Q: The target is ribosomal protein L6 from Pyramimonas parkeae: MLYYKKLPLPEDISIFWEKGSWILQGPLGILKLSSLNHSEGFRIKFLTHPRNFQKFIFLMHEINDRRTQASGQTLISLFSQKILGISHGFFLNLDIRGIGYRVSIEETRLTFKLGYSHEIFLQNSPNMRFFSPKSNILSIYSIKFQELTQICERIRQFKKIEPYKGKGIRFVGEQVPIKIGKKK

The starting minibinder is: DELDRRVDSERIFKSPGISPDERRVLRAIKRELARIIRRHRRDARRGLRELDRLFRRSVRYLQRRFGPNSLKPIIVAAYFVHNAVAAVRARAQ

Predicted starting complex, target first:
């Protein structure tokens, strides 16, 4: 039996093929989805339902086995991620905990004061927007999710969570085990 | 999480580049987001669809009124929507 999946496409997003890549255009910009290891044997079509004007991405494959199902789900996730990025983008929030710890957001760079003898600098990127919605929170925005997660992990490495007082940089809402009763 | 329940709009609006007119529109968007969250307390999937729909209309309105290259109010609106989505998802659990 054929493998197929469909993904609804918002009306304000356009998709077209160019030089081995899918180009997705939306309200917040343009994203590229390159030909991927997971796309072998897949056909991808873009259809508009004639009655209700709903656009869809159709993903099809001649073979419907477990490897095709896994690759198909990966492709759907990648398309969905690009669609969400150019629709509204992504935010990740970092909680910077520690007495005297702070981040200064400047036009060309961010400056981290994290209790070291030196400051740590992070150069601004045109693909990212940084802001502080509260005094101890650093919010990071991008339409490119993978780049967003990469920069967040890099910032977290500046000061890893200390297990006794919970000092350091964590994602907001992240549960970090804290050791109790050890006093030195 | 207390942070996920509230957005400190005063700190965001004090950022350079948000005009009084933009602030007024953003406050209206935030109020409508709160109404959607209350309206769909028991139906998270419908609430999420309505939040997405409101955001898309808000982007079009902001671009039309303040220009297609005025990205800062759009990013603030996106931030409000992300917090609203987080609130809806946390309540569904």
């Amino acid at each position: 039996m054929l493998y197929y999946k469909k993904l609804p496409l918002p009306e304000d997003i356009s998709i077209f093929w160019e030089k081995g890549s899918w180009i997705l255009q939306g309200p917040l910009g343009i994203l590229k989805l390159s030909s991927l290891n997971h796309s072998e044997g897949f056909r991808i079509k873009f259809l508009t339902h004639p009655r209700n004007f709903q656009k869809f991405i159709f993903l099809m494959h001649e073979i419907n086995d477990r490897r095709t199902q896994a690759s198909g789900q990966t492709l759907i996730s990648l398309f969905s991620q690009k669609i969400l990025g150019i629709s509204h983008g992504f935010f990740l929030n970092l909680d910077i905990r520690g007495i005297g710890y702070r981040v200064s957001i400047e036009e060309t760079r961010l400056t981290f004061k994290l209790g070291y003898s030196h400051e740590i600098f992070l150069q601004n990127s045109p693909n990212m927007r940084f802001f502080s919605p509260k005094s101890n929170i650093l919010s990071i925005y991008s339409i490119k999710f993978q780049e967003l997660t990469q920069i967040c992990e890099r910032i977290r490495q500046f000061k890893k969570i200390e297990p006794y007082k919970g000092k350091g940089i964590r994602f907001v809402g992240e549960q970090v085990p804290i050791k109790i009763g050890k006093k030195k | 999480d207390e942070l996920d329940r509230r957005v400190d709009s005063e700190r965001i609006f004090k950022s350079p580049g948000i005009s009084p007119d933009e602030r007024r529109v953003l406050r209206a968007i935030k109020r409508e987001l709160a109404r959607i969250i209350r309206r769909h307390r028991r139906d998270a999937r419908r609430g999420l669809r309505e939040l997405d729909r409101l955001f898309r209309r808000s982007v079009r309105y902001l671009q039309r009124r303040f220009g297609p290259n005025s990205l800062k109010p759009i990013i603030v609106a996106a931030y409000f929507v992300h917090n609203a989505v987080a609130a809806v998802r946390a309540r569904a659990q």

Where do they meet?

A: On target strands and their neighboring loops. The binder's fifth helix sets Ala78, Tyr79 and His82 against target Phe91, and Ile75 against target Arg129 and Tyr141. Its second helix meets the target loop from Ser132 to Lys134, while its fourth reaches target Pro10, Asp12, Ser87 and His88. All structures and binding effects here are computed, with no experimental test behind them.

Q: Take that design as the baseline. Binder Ala78 rests on target Phe91. Does the Ala78Asp variant enhance binding?

A: No, it is predicted to reduce binding. No reliable pose emerges, but a carboxylate would plausibly be costly to bury against an aromatic ring. The baseline changes only when a variant improves on it, so alanine stays.

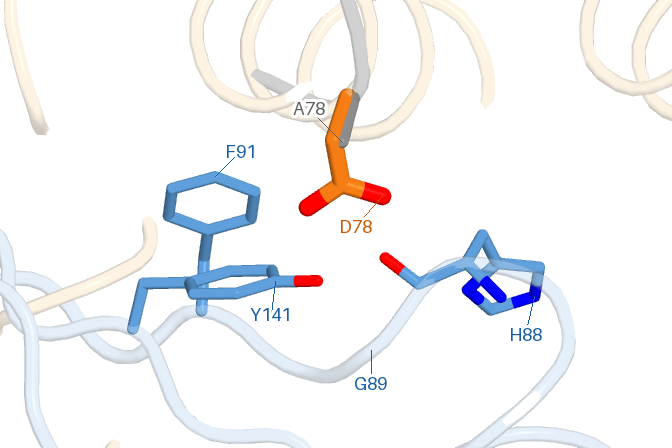
Ala78Asp laid onto the baseline pose, with the old side chain gray, the new one orange, and target His88, Gly89, Phe91 and Tyr141 blue. Dashes in these pictures mark polar contacts in a single prediction; the text counts only contacts that most of the models share.

Q: Binder Gln63, in the fourth helix, grazes target Pro27. Tell me whether Gln63Arg gains or loses affinity.

A: It gains predicted affinity and becomes the baseline. Arginine hydrogen-bonds to the backbone of target Pro27, probably thanks to its longer reach. That apparently outweighs binder Arg56 losing contact with target Pro10.

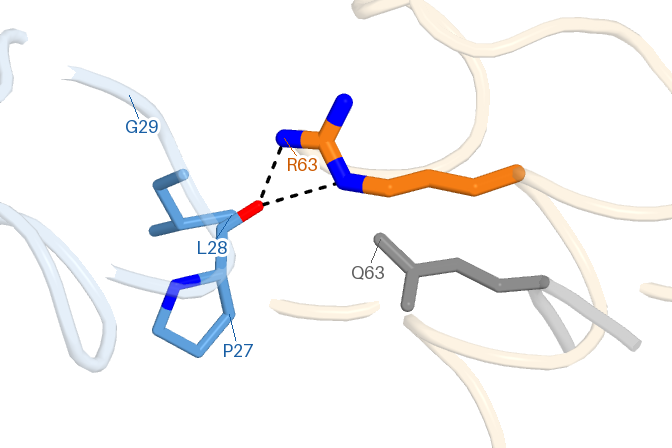
Gln63Arg beside target Pro27, Leu28 and Gly29.

Q: In the same helix, Phe55 lies against target His88. Does Phe55Arg make the binder bind better?

A: No, it is modeled to bind worse. Arginine keeps that contact and adds a hydrogen bond to it, but the binder shifts. Binder Arg11 trades its hydrogen bond to target Ser132 for one to the Pro133 backbone, and binder His82 bonds to target Asn93. Extra polar contacts seem a poor substitute for the aromatic ring.

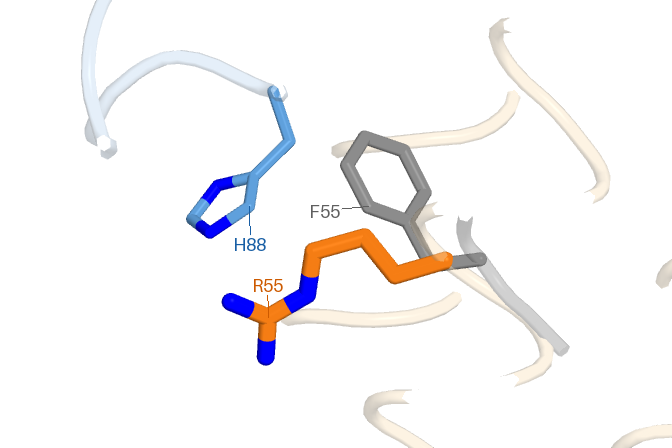
Phe55Arg near target His88, with the earlier binder laid onto the new pose.

Q: Binder Asp52, also in the fourth helix, has no lasting target contact. What's Asp52Glu likely to do to binding?

A: Likely nothing, by the prediction. The longer acid only brushes target His88, presumably too lightly to matter.

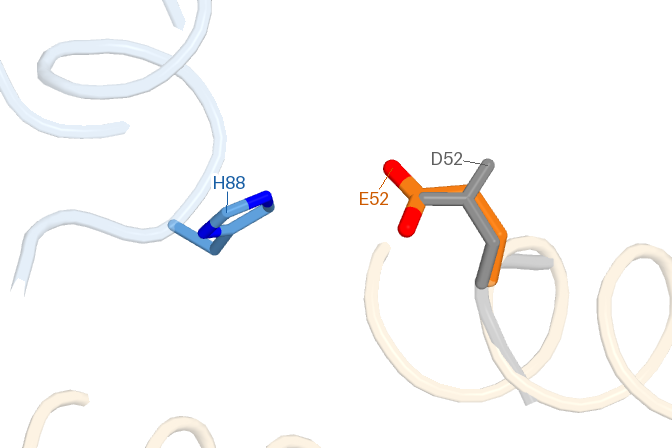
Asp52Glu with target His88.

Q: Binder Leu71, in the fifth helix, just reaches target Leu28. Predict the consequence of Leu71Ile for target engagement.

A: Weaker engagement is expected. Isoleucine skims target Arg129 instead, the binder moves, and its Arg11 loses a hydrogen bond to target Ser132. Branching next to the backbone may alter how this helix sits.

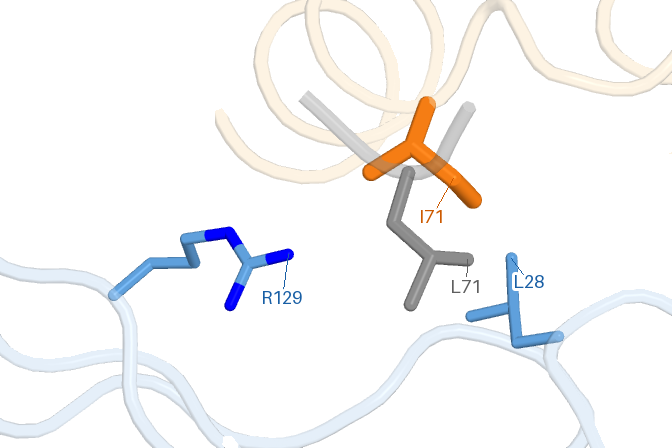
Leu71Ile with target Leu28 and Arg129.

Q: Further along that helix, Tyr79 sits against target Phe91 and Pro133. Would Tyr79His make the binder better?

A: Probably not; it looks far worse. With no dependable pose, the reason is an inference: a smaller, more polar ring may cover this hydrophobic patch poorly.

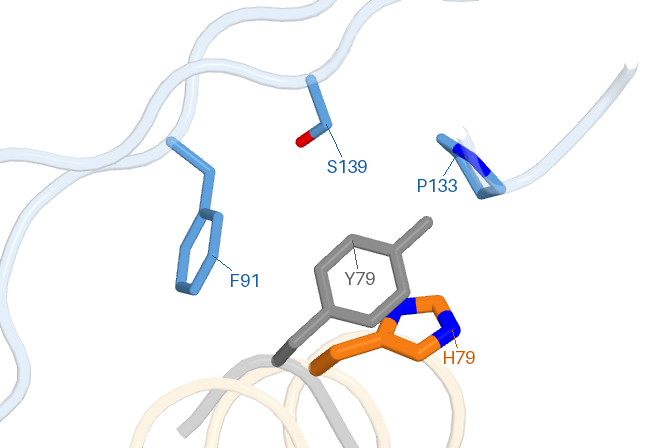
Tyr79His laid onto the baseline pose, with target Phe91, Pro133 and Ser139.

Q: Does Tyr79Ile, at that same contact with target Phe91 and Pro133, enhance binding?

A: No, it greatly reduces predicted binding, and the binder's placement is again uncertain. Since isoleucine is hydrophobic and histidine aromatic, neither property alone seems enough. The site probably suits tyrosine's broad, flat side chain.

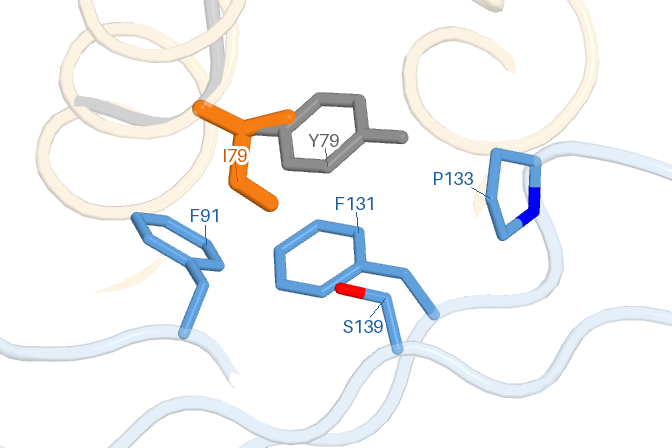
Tyr79Ile laid onto the baseline pose, with target Phe91, Phe131, Pro133 and Ser139.

Q: Binder Pro16, in the second helix, makes no consistent target contact. Does Pro16Leu gain or lose affinity?

A: It gains a great deal of predicted affinity and joins Gln63Arg in the baseline. Leucine settles against target Phe131. Binder Ser15 now touches that ring too and hydrogen-bonds to the backbone of target Ser132, while binder Val59 meets target Leu28. Covering the aromatic surface probably helps, and removing proline's backbone constraint may let the helix fit more closely.

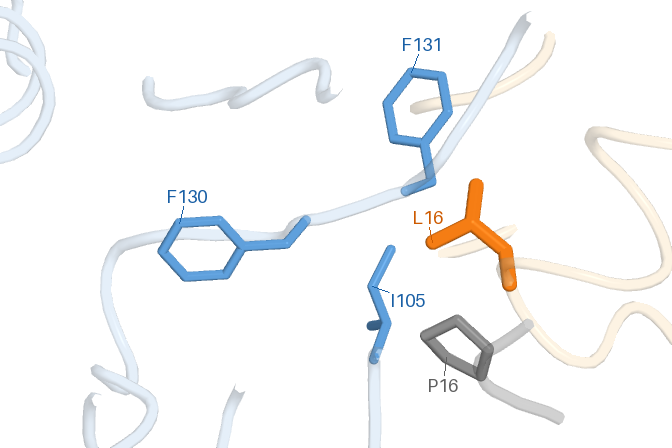
Pro16Leu with target Ile105, Phe130 and Phe131.

Q: On this baseline, binder Phe55 still leans on target His88. Does Phe55Arg improve binding here?

A: No, it is predicted to bind far worse. Arginine contacts target Ser87 and His88 and bonds to the Ser87 backbone, but binder Arg56 loses its salt bridge to target Asp12. In both settings, replacing the ring with arginine appears to disturb a contact elsewhere.

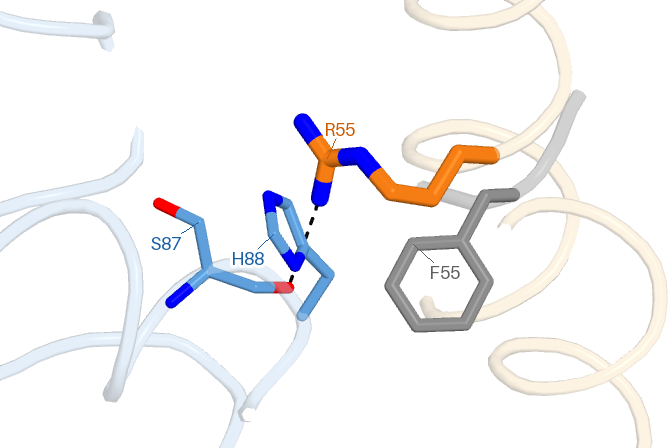
Phe55Arg beside target Ser87 and His88.

Q: Binder Ile12, in the second helix, touches target Phe131 and Pro133. What's Ile12Val likely to do?

A: Likely nothing to computed binding. Valine keeps both contacts, and binder Phe55 picks up target Leu28. Isoleucine's extra carbon seems dispensable.

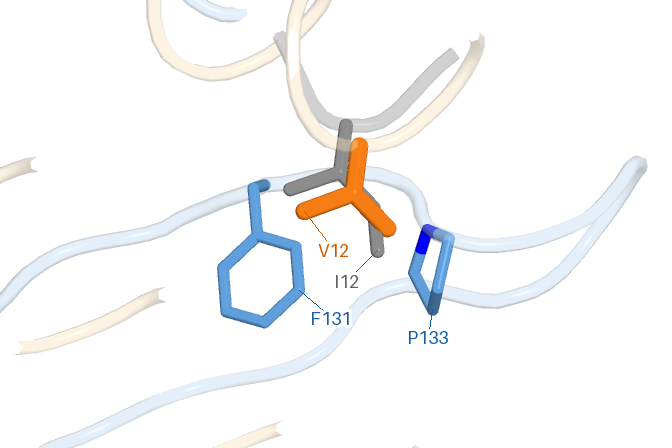
Ile12Val with target Phe131 and Pro133.

Q: Starting again from Ile12 against those two target residues, what does Ile12Leu mean for engagement?

A: Probably no change in modeled engagement. Leucine retains target Phe131 but not Pro133, suggesting that several aliphatic shapes serve as long as they reach the ring.

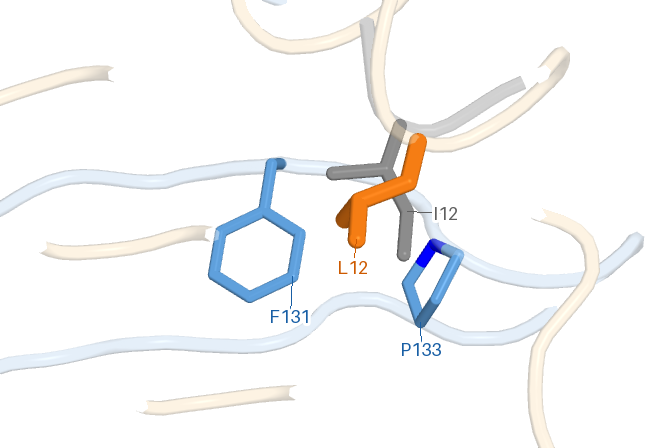
Ile12Leu with target Phe131 and Pro133.

Q: Binder Asp52 still lacks a stable partner on the target. Would Asp52Glu make this baseline better?

A: Probably not; it looks unchanged. Glutamate again grazes target His88, which binder His82 now also contacts. The acid's length seems unimportant at this edge of the site.

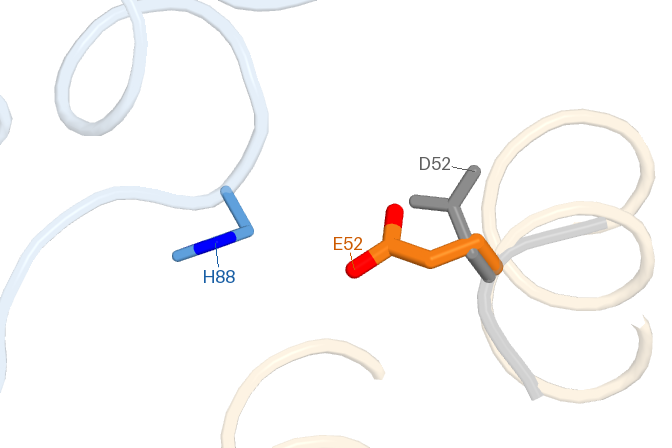
Asp52Glu near target His88.

Q: Binder Leu71 now lies along target Arg129. Does the Leu71Gln variant enhance binding?

A: No, predicted binding is essentially unaltered. Glutamine hydrogen-bonds to that arginine, while binder Lys72 moves against it, bringing like charges together. These effects may cancel. Unlike isoleucine, glutamine has no branch beside the backbone, which could explain why it is tolerated.

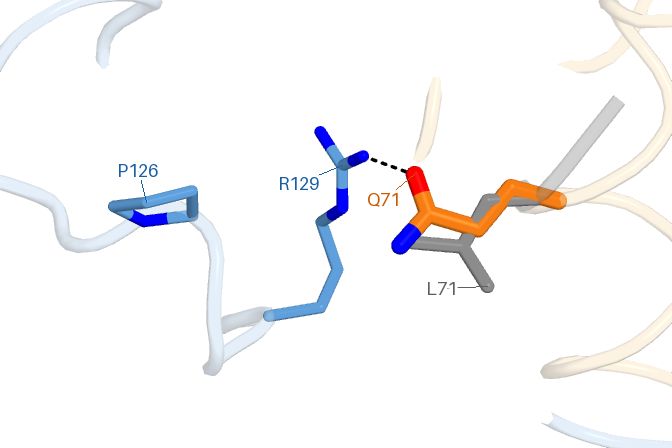
Leu71Gln with target Pro126 and Arg129.

Q: Binder Arg23, in the third helix, has no regular contact with the target. Tell me whether Arg23Gln gains or loses affinity.

A: Neither; computed affinity is about the same. Glutamine also stays clear of the target, which is the likely reason. Binder Asp52 bonds to target His88 and binder Phe55 meets target Leu28, without evident benefit.

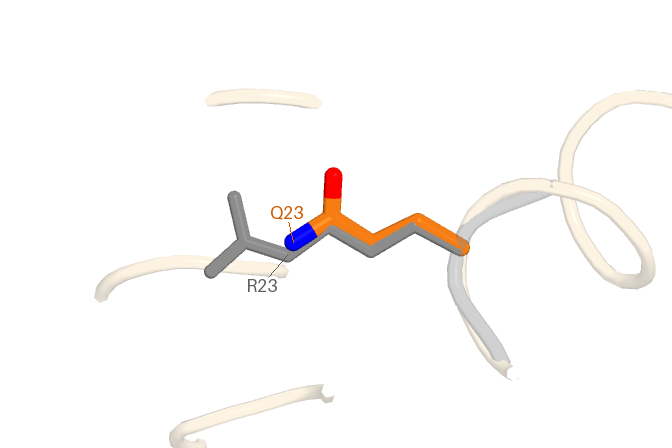
Arg23Gln, with no target residue near enough to draw.

Q: Binder Lys72, in the fifth helix, holds no persistent target contact. Does Lys72Asn make it bind better?

A: No, modeled binding stays about the same. Asparagine hydrogen-bonds to target Arg129, but such a bond may do little more than replace one with water.

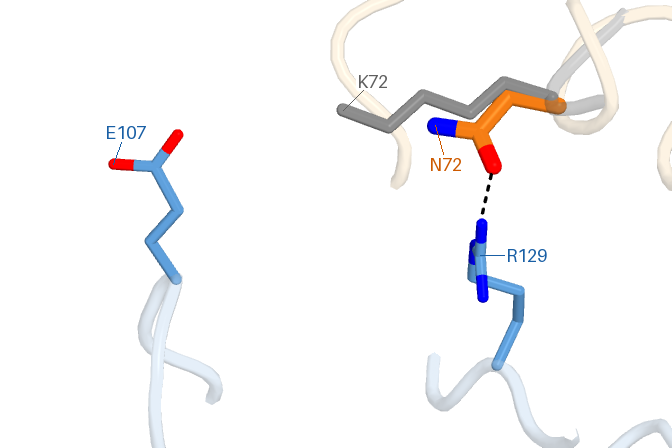
Lys72Asn with target Glu107 and Arg129.

Q: And what's Lys72Arg likely to do at that unengaged position?

A: No real effect is expected. Arginine forms a salt bridge with target Glu107 but also approaches the positive target Arg129, so repulsion may offset the attraction.

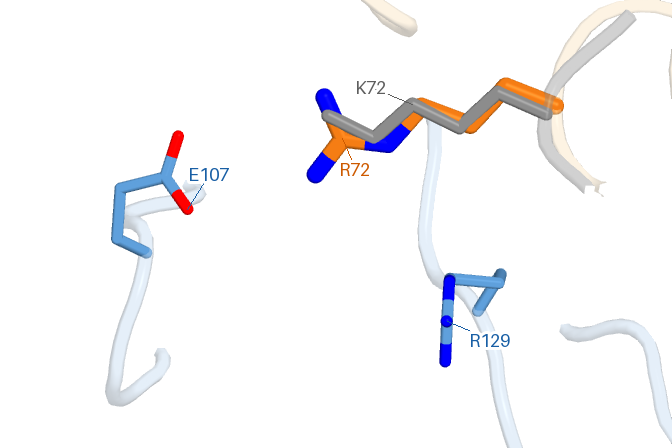
Lys72Arg with target Glu107 and Arg129.

Q: Binder Leu16 rests against target Phe131. Predict the consequence of Leu16Ile.

A: Predicted engagement hardly changes. Isoleucine covers the same ring, so hydrophobic contact seems to count for more here than the exact branching.

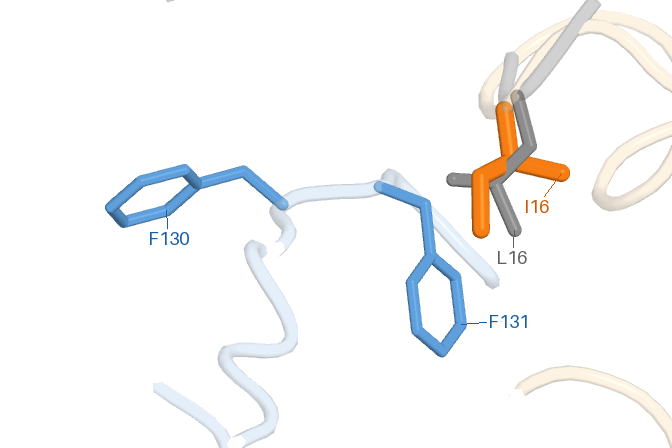
Leu16Ile beside target Phe130 and Phe131.

Q: Binder Ile74, in the fifth helix, makes glancing contact with target Leu28. Would Ile74Leu make the binder better?

A: Probably not; it looks unchanged. Leucine sits more fully on target Leu28, and binder Asp52 bonds to target His88. However, binder Val59 leaves target Leu28 and binder Leu71 leaves target Arg129, so the packing seems merely redistributed.

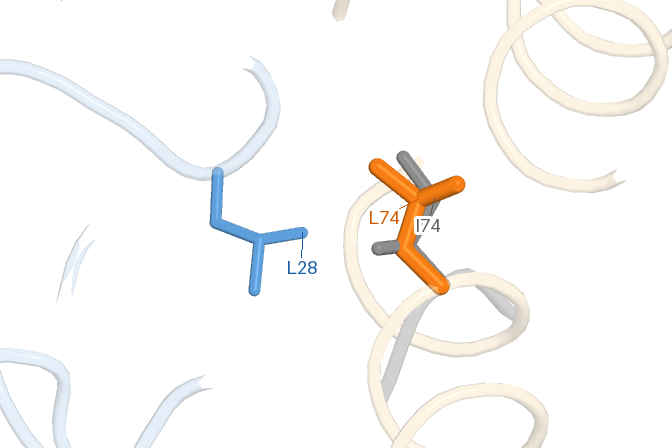
Ile74Leu with target Leu28.

Q: Which design comes out best overall?

A: The one carrying Gln63Arg and Pro16Leu. It is predicted to bind far better than the start, with a confidently modeled interface. Its sequence is: DELDRRVDSERIFKSLGISPDERRVLRAIKRELARIIRRHRRDARRGLRELDRLFRRSVRYLRRRFGPNSLKPIIVAAYFVHNAVAAVRARAQ

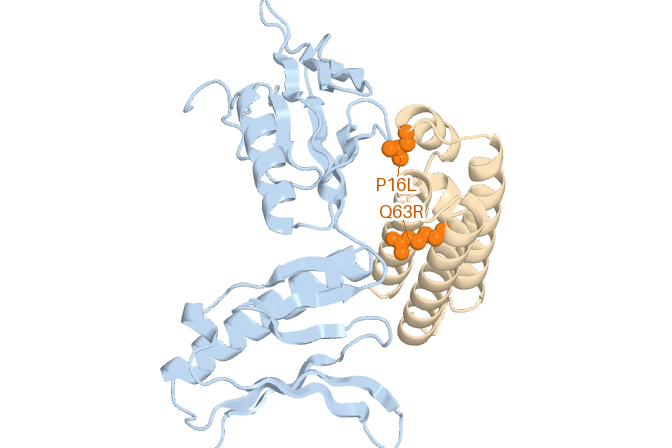
The final complex, with the target pale blue, the binder pale orange, and the side chains from Pro16Leu and Gln63Arg as orange spheres.

Q: So what does this target want from a binder?

A: The predictions favor hydrophobic cover over target Phe91, Phe131 and Pro133. On the binder, that means tyrosine at 79, a small, uncharged alanine at 78, and leucine or isoleucine at 16, where replacing proline gives the largest gain. Position 12 accepts isoleucine, valine or leucine. Binder Ile75 and His82 also lie on target Phe91, though no variant tests them.

Around that core, they favor binder Phe55 against target His88 and binder Arg63 reaching the backbone of target Pro27. The hydrogen bond from binder Arg11 to target Ser132 and the salt bridge from binder Arg56 to target Asp12 look worth preserving, since losing either accompanies weaker predicted binding.

The edits to avoid, by these predictions, are aspartate at 78, histidine or isoleucine at 79, arginine at 55 and isoleucine at 71. Polar edits at binder positions 52, 71 and 72 bring no clear gain, so a new hydrogen bond or salt bridge at the rim is not in itself a sign of a better design.